Side-chain edits to a minibinder against a bacterial superoxide dismutase

Target, superoxide dismutase from a Deltaproteobacteria bacterium: MPLSFNPAKLPGLSEKLLTSHHQNNYGGAVKNLNAVELELDKVTKDTPGFQVGALRERELTYANSVYLHEAYFENLGGNGKASGEFAKALDKQFGSAARWEELVRATAMSLGGGSGWVVIALSARSNDLRIVGTGGHSQALAAGAPIFVLDMFEHAYAIDYGSAHAKYIDAFFANLNWSALDKRWQAARAKR

Starting binder, 63 residues: MSSPADVIYEDQLKKLGPEAQEEFRAIFPFLKDYFEERGMSVQEIFIDLRQIVKYLKKKYGLR

Folding the sequences together gives this model.
């Protein structure tokens, strides 16, 4: 999937960072997902269990990396000004924009060592929005449809920010595409 | 620099015919990640890779 925005024009996120993130990390995940799927097609009843397990773990990791990177890039390219039905739903559930943003930032800072994702997902089980922090690509809320996706792996910010996580998060919020977030939320609600 | 998994893999790969080698080569990067994530010992890696060689020999009909 190509970027839906001009990578030279996101304040606080350099073209070098965005291009490397998209080509190397996202592109690498797509390539590895395709490769592991080819090997899974060769599995038989005689394939050693640990080999199947290793392939399935890699499949899960790469599939999630592909999906979450796509959502992350779709979240970007806007003006950061909250609007639409998703913004209203967040305010209603968490009480205010200040509050849910505070929770997202606290979750991002809790991930340690520059690994993981912060996701706001619609939970099919509870029909509410959940803030989820994950420590890796293989972790997810099982019944959650991701809407807001913030990449906290070092490859997402190190070129521009080194270890300055809070400044990266500021730049991410400043570039949020609330129209795209609202489209993802409407799509998630349409699924049962 | 070669890891213990790489050294064992290269040695075990030599025991296979070309078709089995092609498959072993394709799966090994995923197995290496699996071994590293679990902190597996050299002995455990050796046992597992030998099991794969045995499986591939049976699958492709070679020694």
């Amino acid at each position: 999937m190509p970027l839906s925005f001009n990578p030279a024009k996101l304040p606080g996120l350099s073209e070098k960072l965005l291009t490397s993130h998209h080509q190397n990390n996202y592109g690498g995940a797509v390539k590895n997902l395709n490769a592991v799927e080819l090997e899974l097609d060769k599995v038989t009843k005689d394939t050693p269990g640990f080999q199947v397990g290793a392939l399935r773990e890699r499949e899960l990791t790469y599939a999630n990396s592909v999906y979450l990177h796509e959502a992350y890039f779709e979240n970007l390219g806007g003006n950061g000004k909250a609007s639409g039905e998703f913004a209203k739903a967040l305010d209603k559930q968490f009480g205010s924009a200040a509050r849910w943003e505070e929770l997202v930032r606290a979750t991002a800072m809790s991930l340690g060592g520059g690994s993981g994702w912060v996701v706001i997902a619609l939970s099919a089980r509870s029909n509410d929005l959940r803030i989820v922090g994950t420590g890796g690509h293989s972790q997810a809320l099982a019944a959650g449809a991701p809407i807001f996706v913030l990449d906290m792996f070092e490859h997402a910010y190190a070129i521009d920010y080194g270890s300055a996580h809070a400044k990266y998060i500021d730049a991410f919020f400043a570039n949020l595409n609330w129209s795209a977030l609202d489209k993802r939320w409407q799509a998630a609600r349409a699924k049962r | 620099m070669s890891s213990p998994a790489d050294v064992i893999y290269e040695d075990q790969l030599k025991k296979l015919g070309p078709e089995a080698q092609e498959e072993f080569r394709a799966i090994f990067p995923f197995l290496k990640d699996y071994f590293e994530e679990r902190g597996m010992s050299v002995q455990e890696i050796f046992i597992d890779l030998r099991q794969i060689v045995k499986y591939l020999k049976k699958k492709y009909g070679l020694r």

The binder's second helix lay against a helical target surface, with binder Phe30 among target Ala35, Val36, Leu55, Arg58 and Tyr62, and target Glu39 and Glu57 nearby. Its third helix met target Phe50 and the loop at Asp46 to Pro48. Every structure was computed, and every statement about binding rests on a prediction rather than a measurement. Each step edited the incumbent, the best design so far, and was compared with it. Edited residues always belong to the binder.

Step 1. Glu10 to Ala was paired with Asp48 to Ala. Glu10, in the first helix, had no steady target contact, while Asp48, in the third, packed on target Phe50. The modelled interface was essentially unchanged in quality, and neither edit was kept. The variant could not be placed reliably on the target, so the tie revealed little about either position.

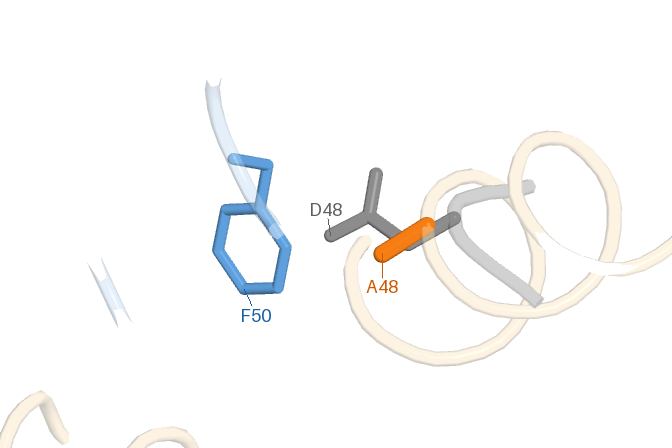
Asp48 to Ala beside target Phe50, with the old side chain gray, the new one orange and target residues blue. Here and below, any dashes link polar atoms that lie close in one sampled model; the text follows the consensus of the predictions, so the two can differ.

Step 2. Ile52 to Thr replaced a third-helix residue that packed on target Phe50. The modelled interface improved greatly, and the variant became the incumbent. Thr52 formed a hydrogen bond to target Gln51. Threonine keeps isoleucine's branched shape but is smaller and carries a hydroxyl, which probably suited a position within reach of a polar amide.

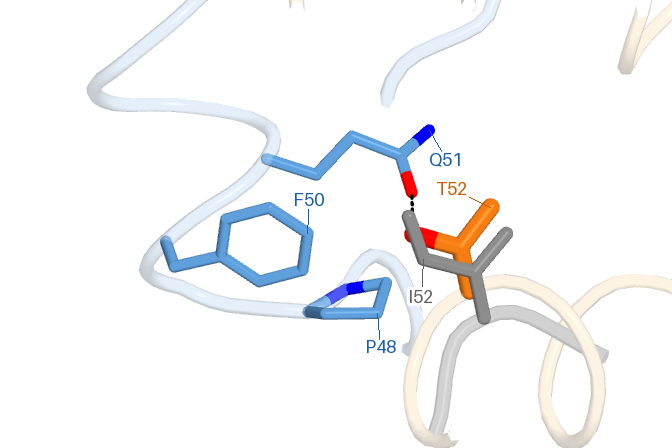
Ile52 to Thr, with target Pro48, Phe50 and Gln51.

Step 3. Val7 to Phe enlarged a first-helix residue with no steady target contact. The edit left the modelled interface about level and was dropped. Phe7 made no lasting contact either, presumably because it lay too far from the target.

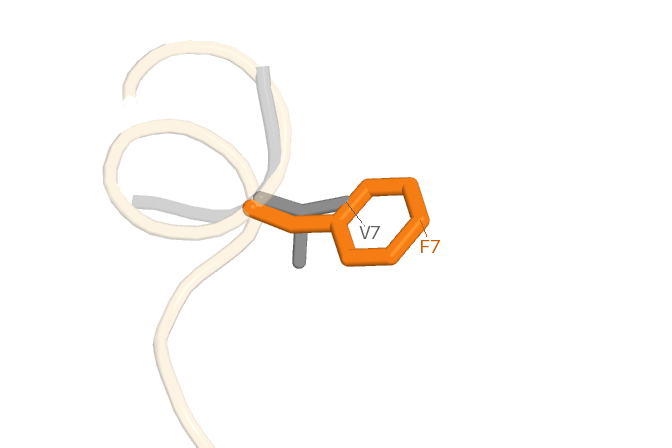
Val7 to Phe, with no target residue near enough to be drawn.

Step 4. Ala26 to Val added bulk in the second helix, where alanine only grazed target Glu39. The modelled interface deteriorated, and alanine stayed. Val26 did pack on Glu39, but it offered the carboxylate no polar partner, and valine favors helices less than alanine does. Either cost may have outweighed the added contact.

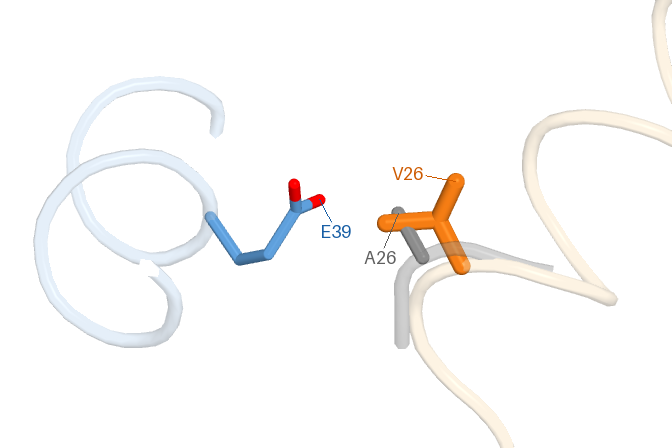
Ala26 to Val beside target Glu39.

Step 5. Ala26 to Arg changed the same residue at the edge of target Glu39. An improvement in the modelled interface made this the new incumbent. Arg26 packed on Glu39 and formed a salt bridge with it, although it also approached the like charge of target Lys42. Since valine had packed there without benefit, the complementary charge was the likely advantage.

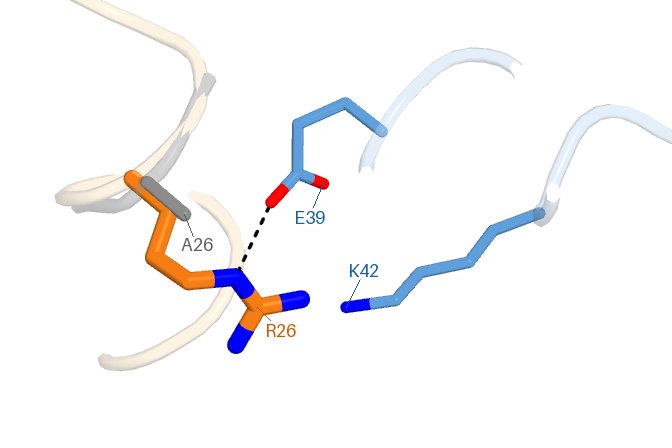
Ala26 to Arg, with target Glu39 and Lys42.

Step 6. Glu37 to Asp came with Leu49 to Phe. Glu37, in the second helix, formed a salt bridge with target Arg58 close to the like-charged target Glu57; Leu49, in the third, brushed target Phe50. The modelled interface deteriorated sharply, and both edits were discarded. Asp37 kept the bridge, while Phe49 had no steady contact. Elsewhere, binder Phe30 gained contact with target Glu39, but binder Asp33 lost its bridge to target Arg58 and binder Thr52 its hydrogen bond. This suggested that the binder had shifted, though neither edit could be singled out.

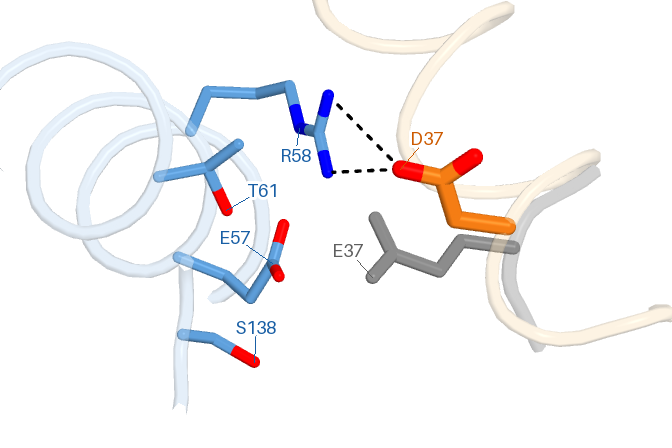
Glu37 to Asp, with target Glu57, Arg58, Thr61 and Ser138.

Step 7. Asp33 to Glu lengthened a second-helix acid that packed on target Arg58 and formed a salt bridge with it. No clear change in the modelled interface followed, so aspartate remained. Glu33 kept both interactions and added a hydrogen bond to target Tyr62, which apparently brought little net benefit.

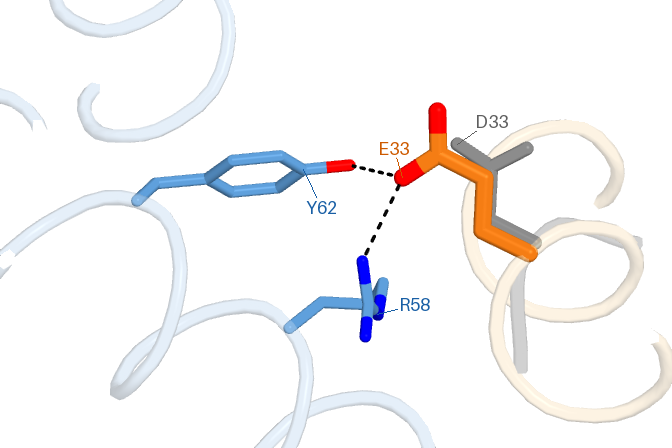
Asp33 to Glu, with target Arg58 and Tyr62.

Step 8. Phe30 to Ile was combined with Glu37 to Lys. Phe30 packed on target Ala35, Val36, Leu55, Arg58 and Tyr62, and Glu37 bridged to that same arginine near target Glu57. The pair was rejected after a large deterioration in the modelled interface. No dependable binding position emerged. Losing the ring could have left a cavity, and lysine could have repelled Arg58, but the two effects were not separated.

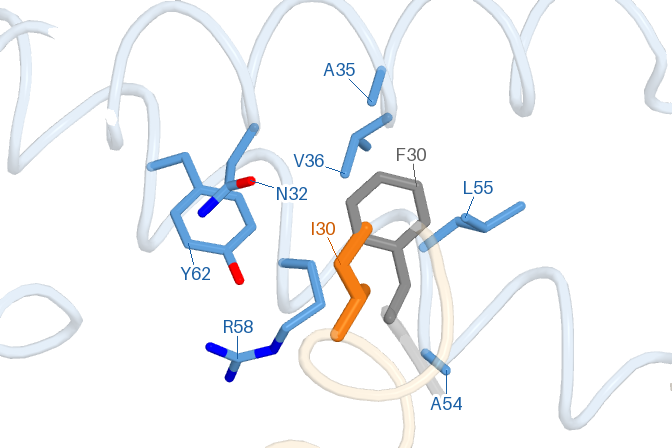
Phe30 to Ile, with target Asn32, Ala35, Val36, Ala54, Leu55, Arg58 and Tyr62.

Step 9. Ile27 to Tyr and Asp33 to Trp introduced aromatic rings along the second helix. Ile27 had packed on target Glu39, and Asp33 had packed and paired with target Arg58. The modelled interface deteriorated markedly, and the incumbent stood. The variant's placement was uncertain; either ring, or both, may have crowded the helix against the target.

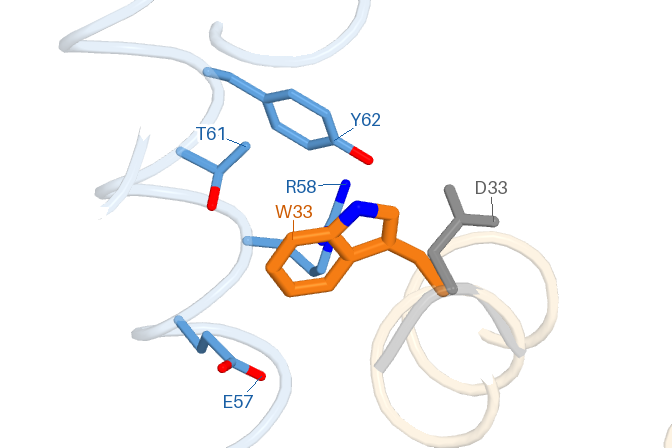
Asp33 to Trp, overlaid on the incumbent's pose, with target Glu57, Arg58, Thr61 and Tyr62.

Step 10. Phe30 to Met, made alone, replaced the ring lying among target Ala35, Val36, Leu55, Arg58 and Tyr62. The modelled interface deteriorated severely, so phenylalanine was retained. Again no reliable arrangement was found. Methionine is hydrophobic too, so the pocket probably needed the breadth and rigidity of a ring, a reading consistent with the isoleucine variant.

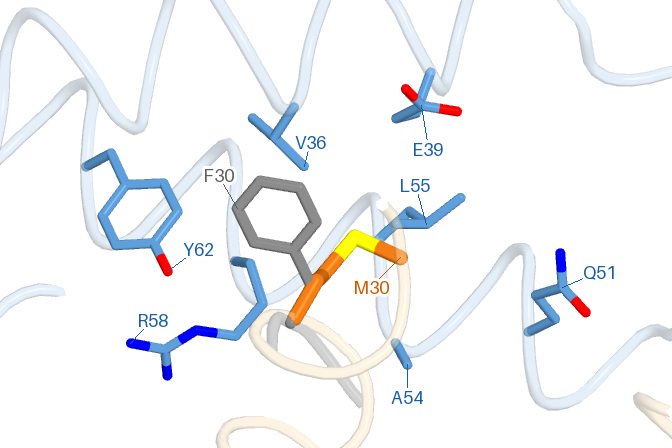
Phe30 to Met, overlaid on the incumbent's pose, with target Val36, Glu39, Gln51, Ala54, Leu55, Arg58 and Tyr62.

Step 11. Asp33 to Leu accompanied Lys59 to Arg. Asp33 had its packing and salt bridge with target Arg58, while Lys59, late in the third helix, had no steady contact. Together the edits improved the modelled interface, and both were carried forward. Leu33 packed on Arg58 without the bridge, and Arg59 hydrogen-bonded to the backbone of target Lys42. Binder Ile27 also gained packing on target Gln51, binder Tyr34 on target Phe50, and binder Lys58 formed a salt bridge with target Asp46. The binder may have settled more closely, but this step could not divide the credit.

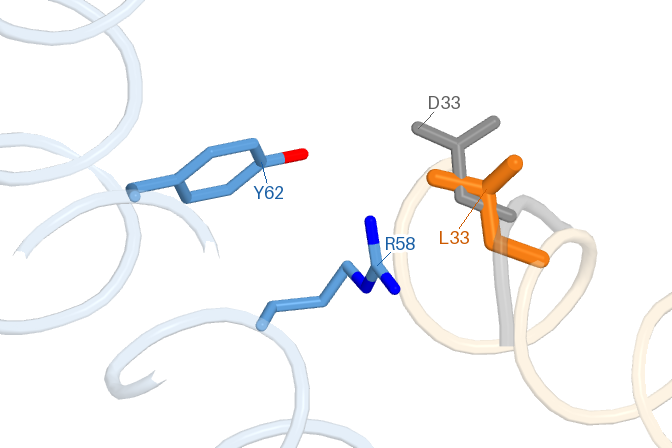
Asp33 to Leu, with target Arg58 and Tyr62.

Step 12. Leu33 to Glu put an acid back where leucine packed on target Arg58. With it the modelled interface deteriorated, and leucine was kept. Glu33 still packed there and restored the salt bridge. Nonpolar contact with the arginine's hydrocarbon stem may have been worth more than an ion pair that competes with water, which suggested that leucine had contributed in step 11.

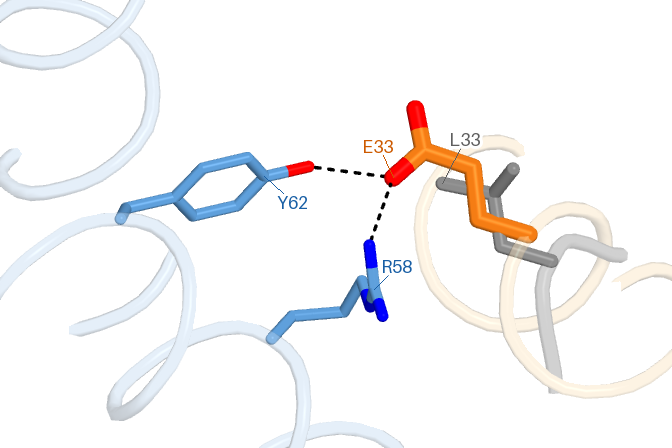
Leu33 to Glu, with target Arg58 and Tyr62.

Step 13. Gln51 to Val shortened a third-helix residue that packed on target Pro48 and Phe50. The result was a deterioration of the modelled interface, and the edit was set aside. Val51 reached only Pro48. Shorter reach or valine's poorer fit in a helix may have been responsible.

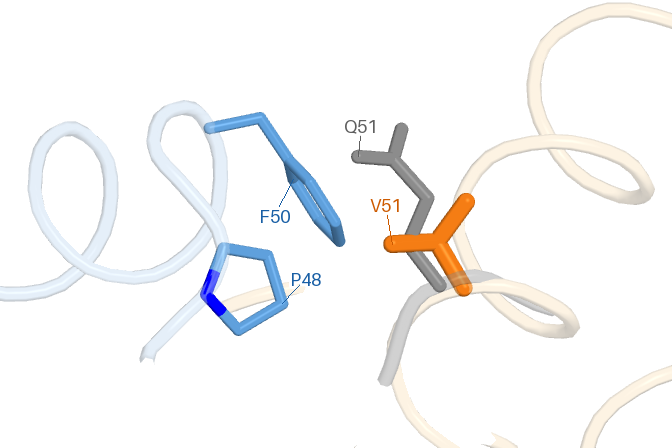
Binder Gln51 to Val, with target Pro48 and Phe50.

Step 14. Tyr34 to Asp was made with Thr52 to Phe. Tyr34, in the second helix, packed on target Phe50 and Ala54, and Thr52 hydrogen-bonded to target Gln51. The modelled interface deteriorated steeply, and neither edit survived. The binder had no well-defined position. One edit put a charge against nonpolar surface and the other replaced a hydroxyl with a bulky ring, so either could have accounted for the loss.

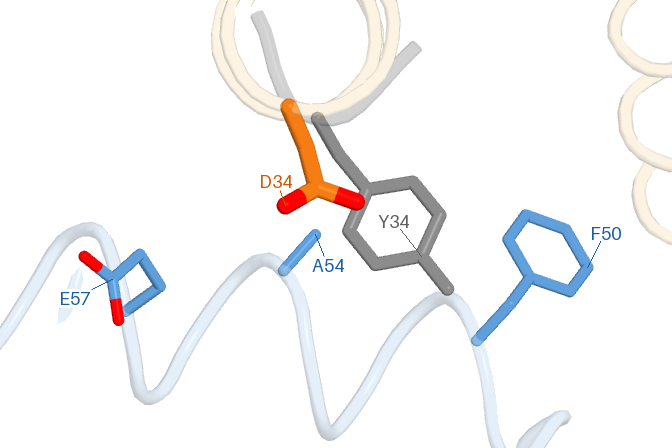
Tyr34 to Asp, with target Phe50, Ala54 and Glu57.

Step 15. Leu33 to Val was joined by Asp48 to Arg. Leu33 packed on target Arg58, and Asp48 on target Phe50. The modelled interface improved, and the pair entered the incumbent. Val33 and Arg48 kept those same partners, so the contacts did not explain the gain. Arginine can lie favorably against an aromatic ring, but neither edit was tested alone.

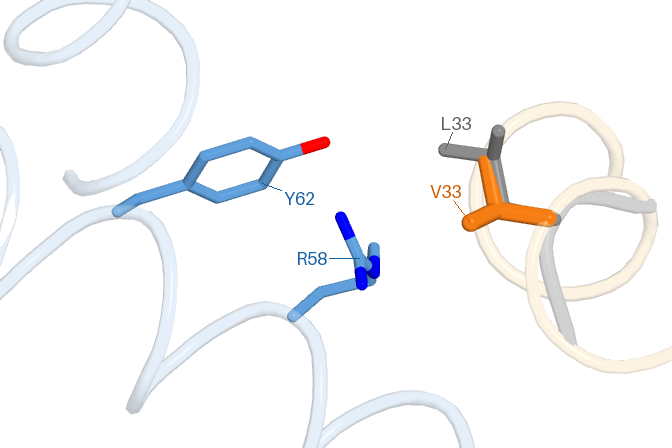
Leu33 to Val, with target Arg58 and Tyr62.

Step 16. Leu31 to Lys altered a second-helix residue that packed on target Phe50 and Gln51. A large deterioration in the modelled interface ruled it out. The variant could not be positioned with confidence, plausibly because a charge was poorly tolerated in the packing around Phe50.

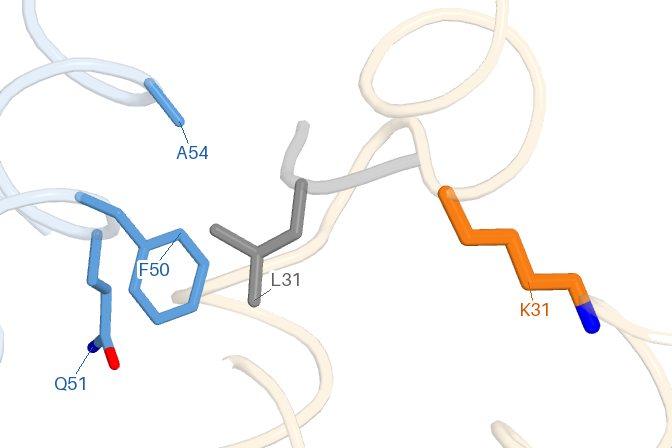
Leu31 to Lys, overlaid on the incumbent's pose, with target Phe50, Gln51 and Ala54.

Step 17. Val33 to Ala trimmed the side chain resting on target Arg58. The modelled interface deteriorated, and valine stayed. Ala33 still touched Arg58, but binder Lys58 lost its packing on target Asp46 and moved away from the like charge of target Lys45. Alanine probably supplied too little nonpolar surface, and the distant changes hinted at a small shift.

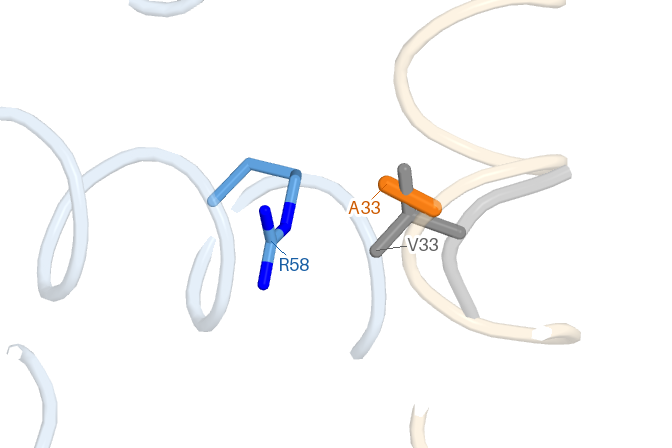
Val33 to Ala beside target Arg58.

The best design was the one from step 15, which differed from the start by Ala26 to Arg, Asp33 to Val, Asp48 to Arg, Ile52 to Thr and Lys59 to Arg. Its modelled interface was greatly improved and confidently predicted.

Final binder: MSSPADVIYEDQLKKLGPEAQEEFRRIFPFLKVYFEERGMSVQEIFIRLRQTVKYLKKRYGLR

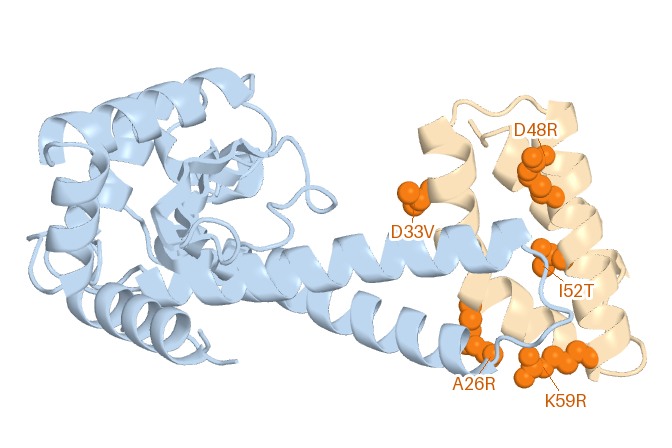
The final complex, with the target pale blue, the binder pale orange and side chains that differ from the start as orange spheres.

Against this target, the predictions favored a nonpolar center on the binder's second helix. Phe30 filled the pocket formed by target Ala35, Val36, Leu55, Arg58 and Tyr62, while binder Leu31, Tyr34 and Phe35 gathered around target Phe50. At binder position 33, they preferred a medium-sized aliphatic side chain against target Arg58.

Around that center, they favored well-placed polar groups: a small hydroxyl at binder position 52 for target Gln51, a long positive side chain at 26 for target Glu39, and glutamine over valine at 51. Binder Glu37 and Arg38 paired with target Arg58 and Glu57, respectively, and binder Tyr55, Lys58 and Arg59 met the target from Lys42 to Pro48. The individual value of these last contacts, and of binder Arg48, was not established.

The predictions disfavored methionine in place of the ring at binder position 30, lysine at 31, valine at 26, and an acid or alanine at 33. Added packing or an added salt bridge did not by itself ensure better predicted binding.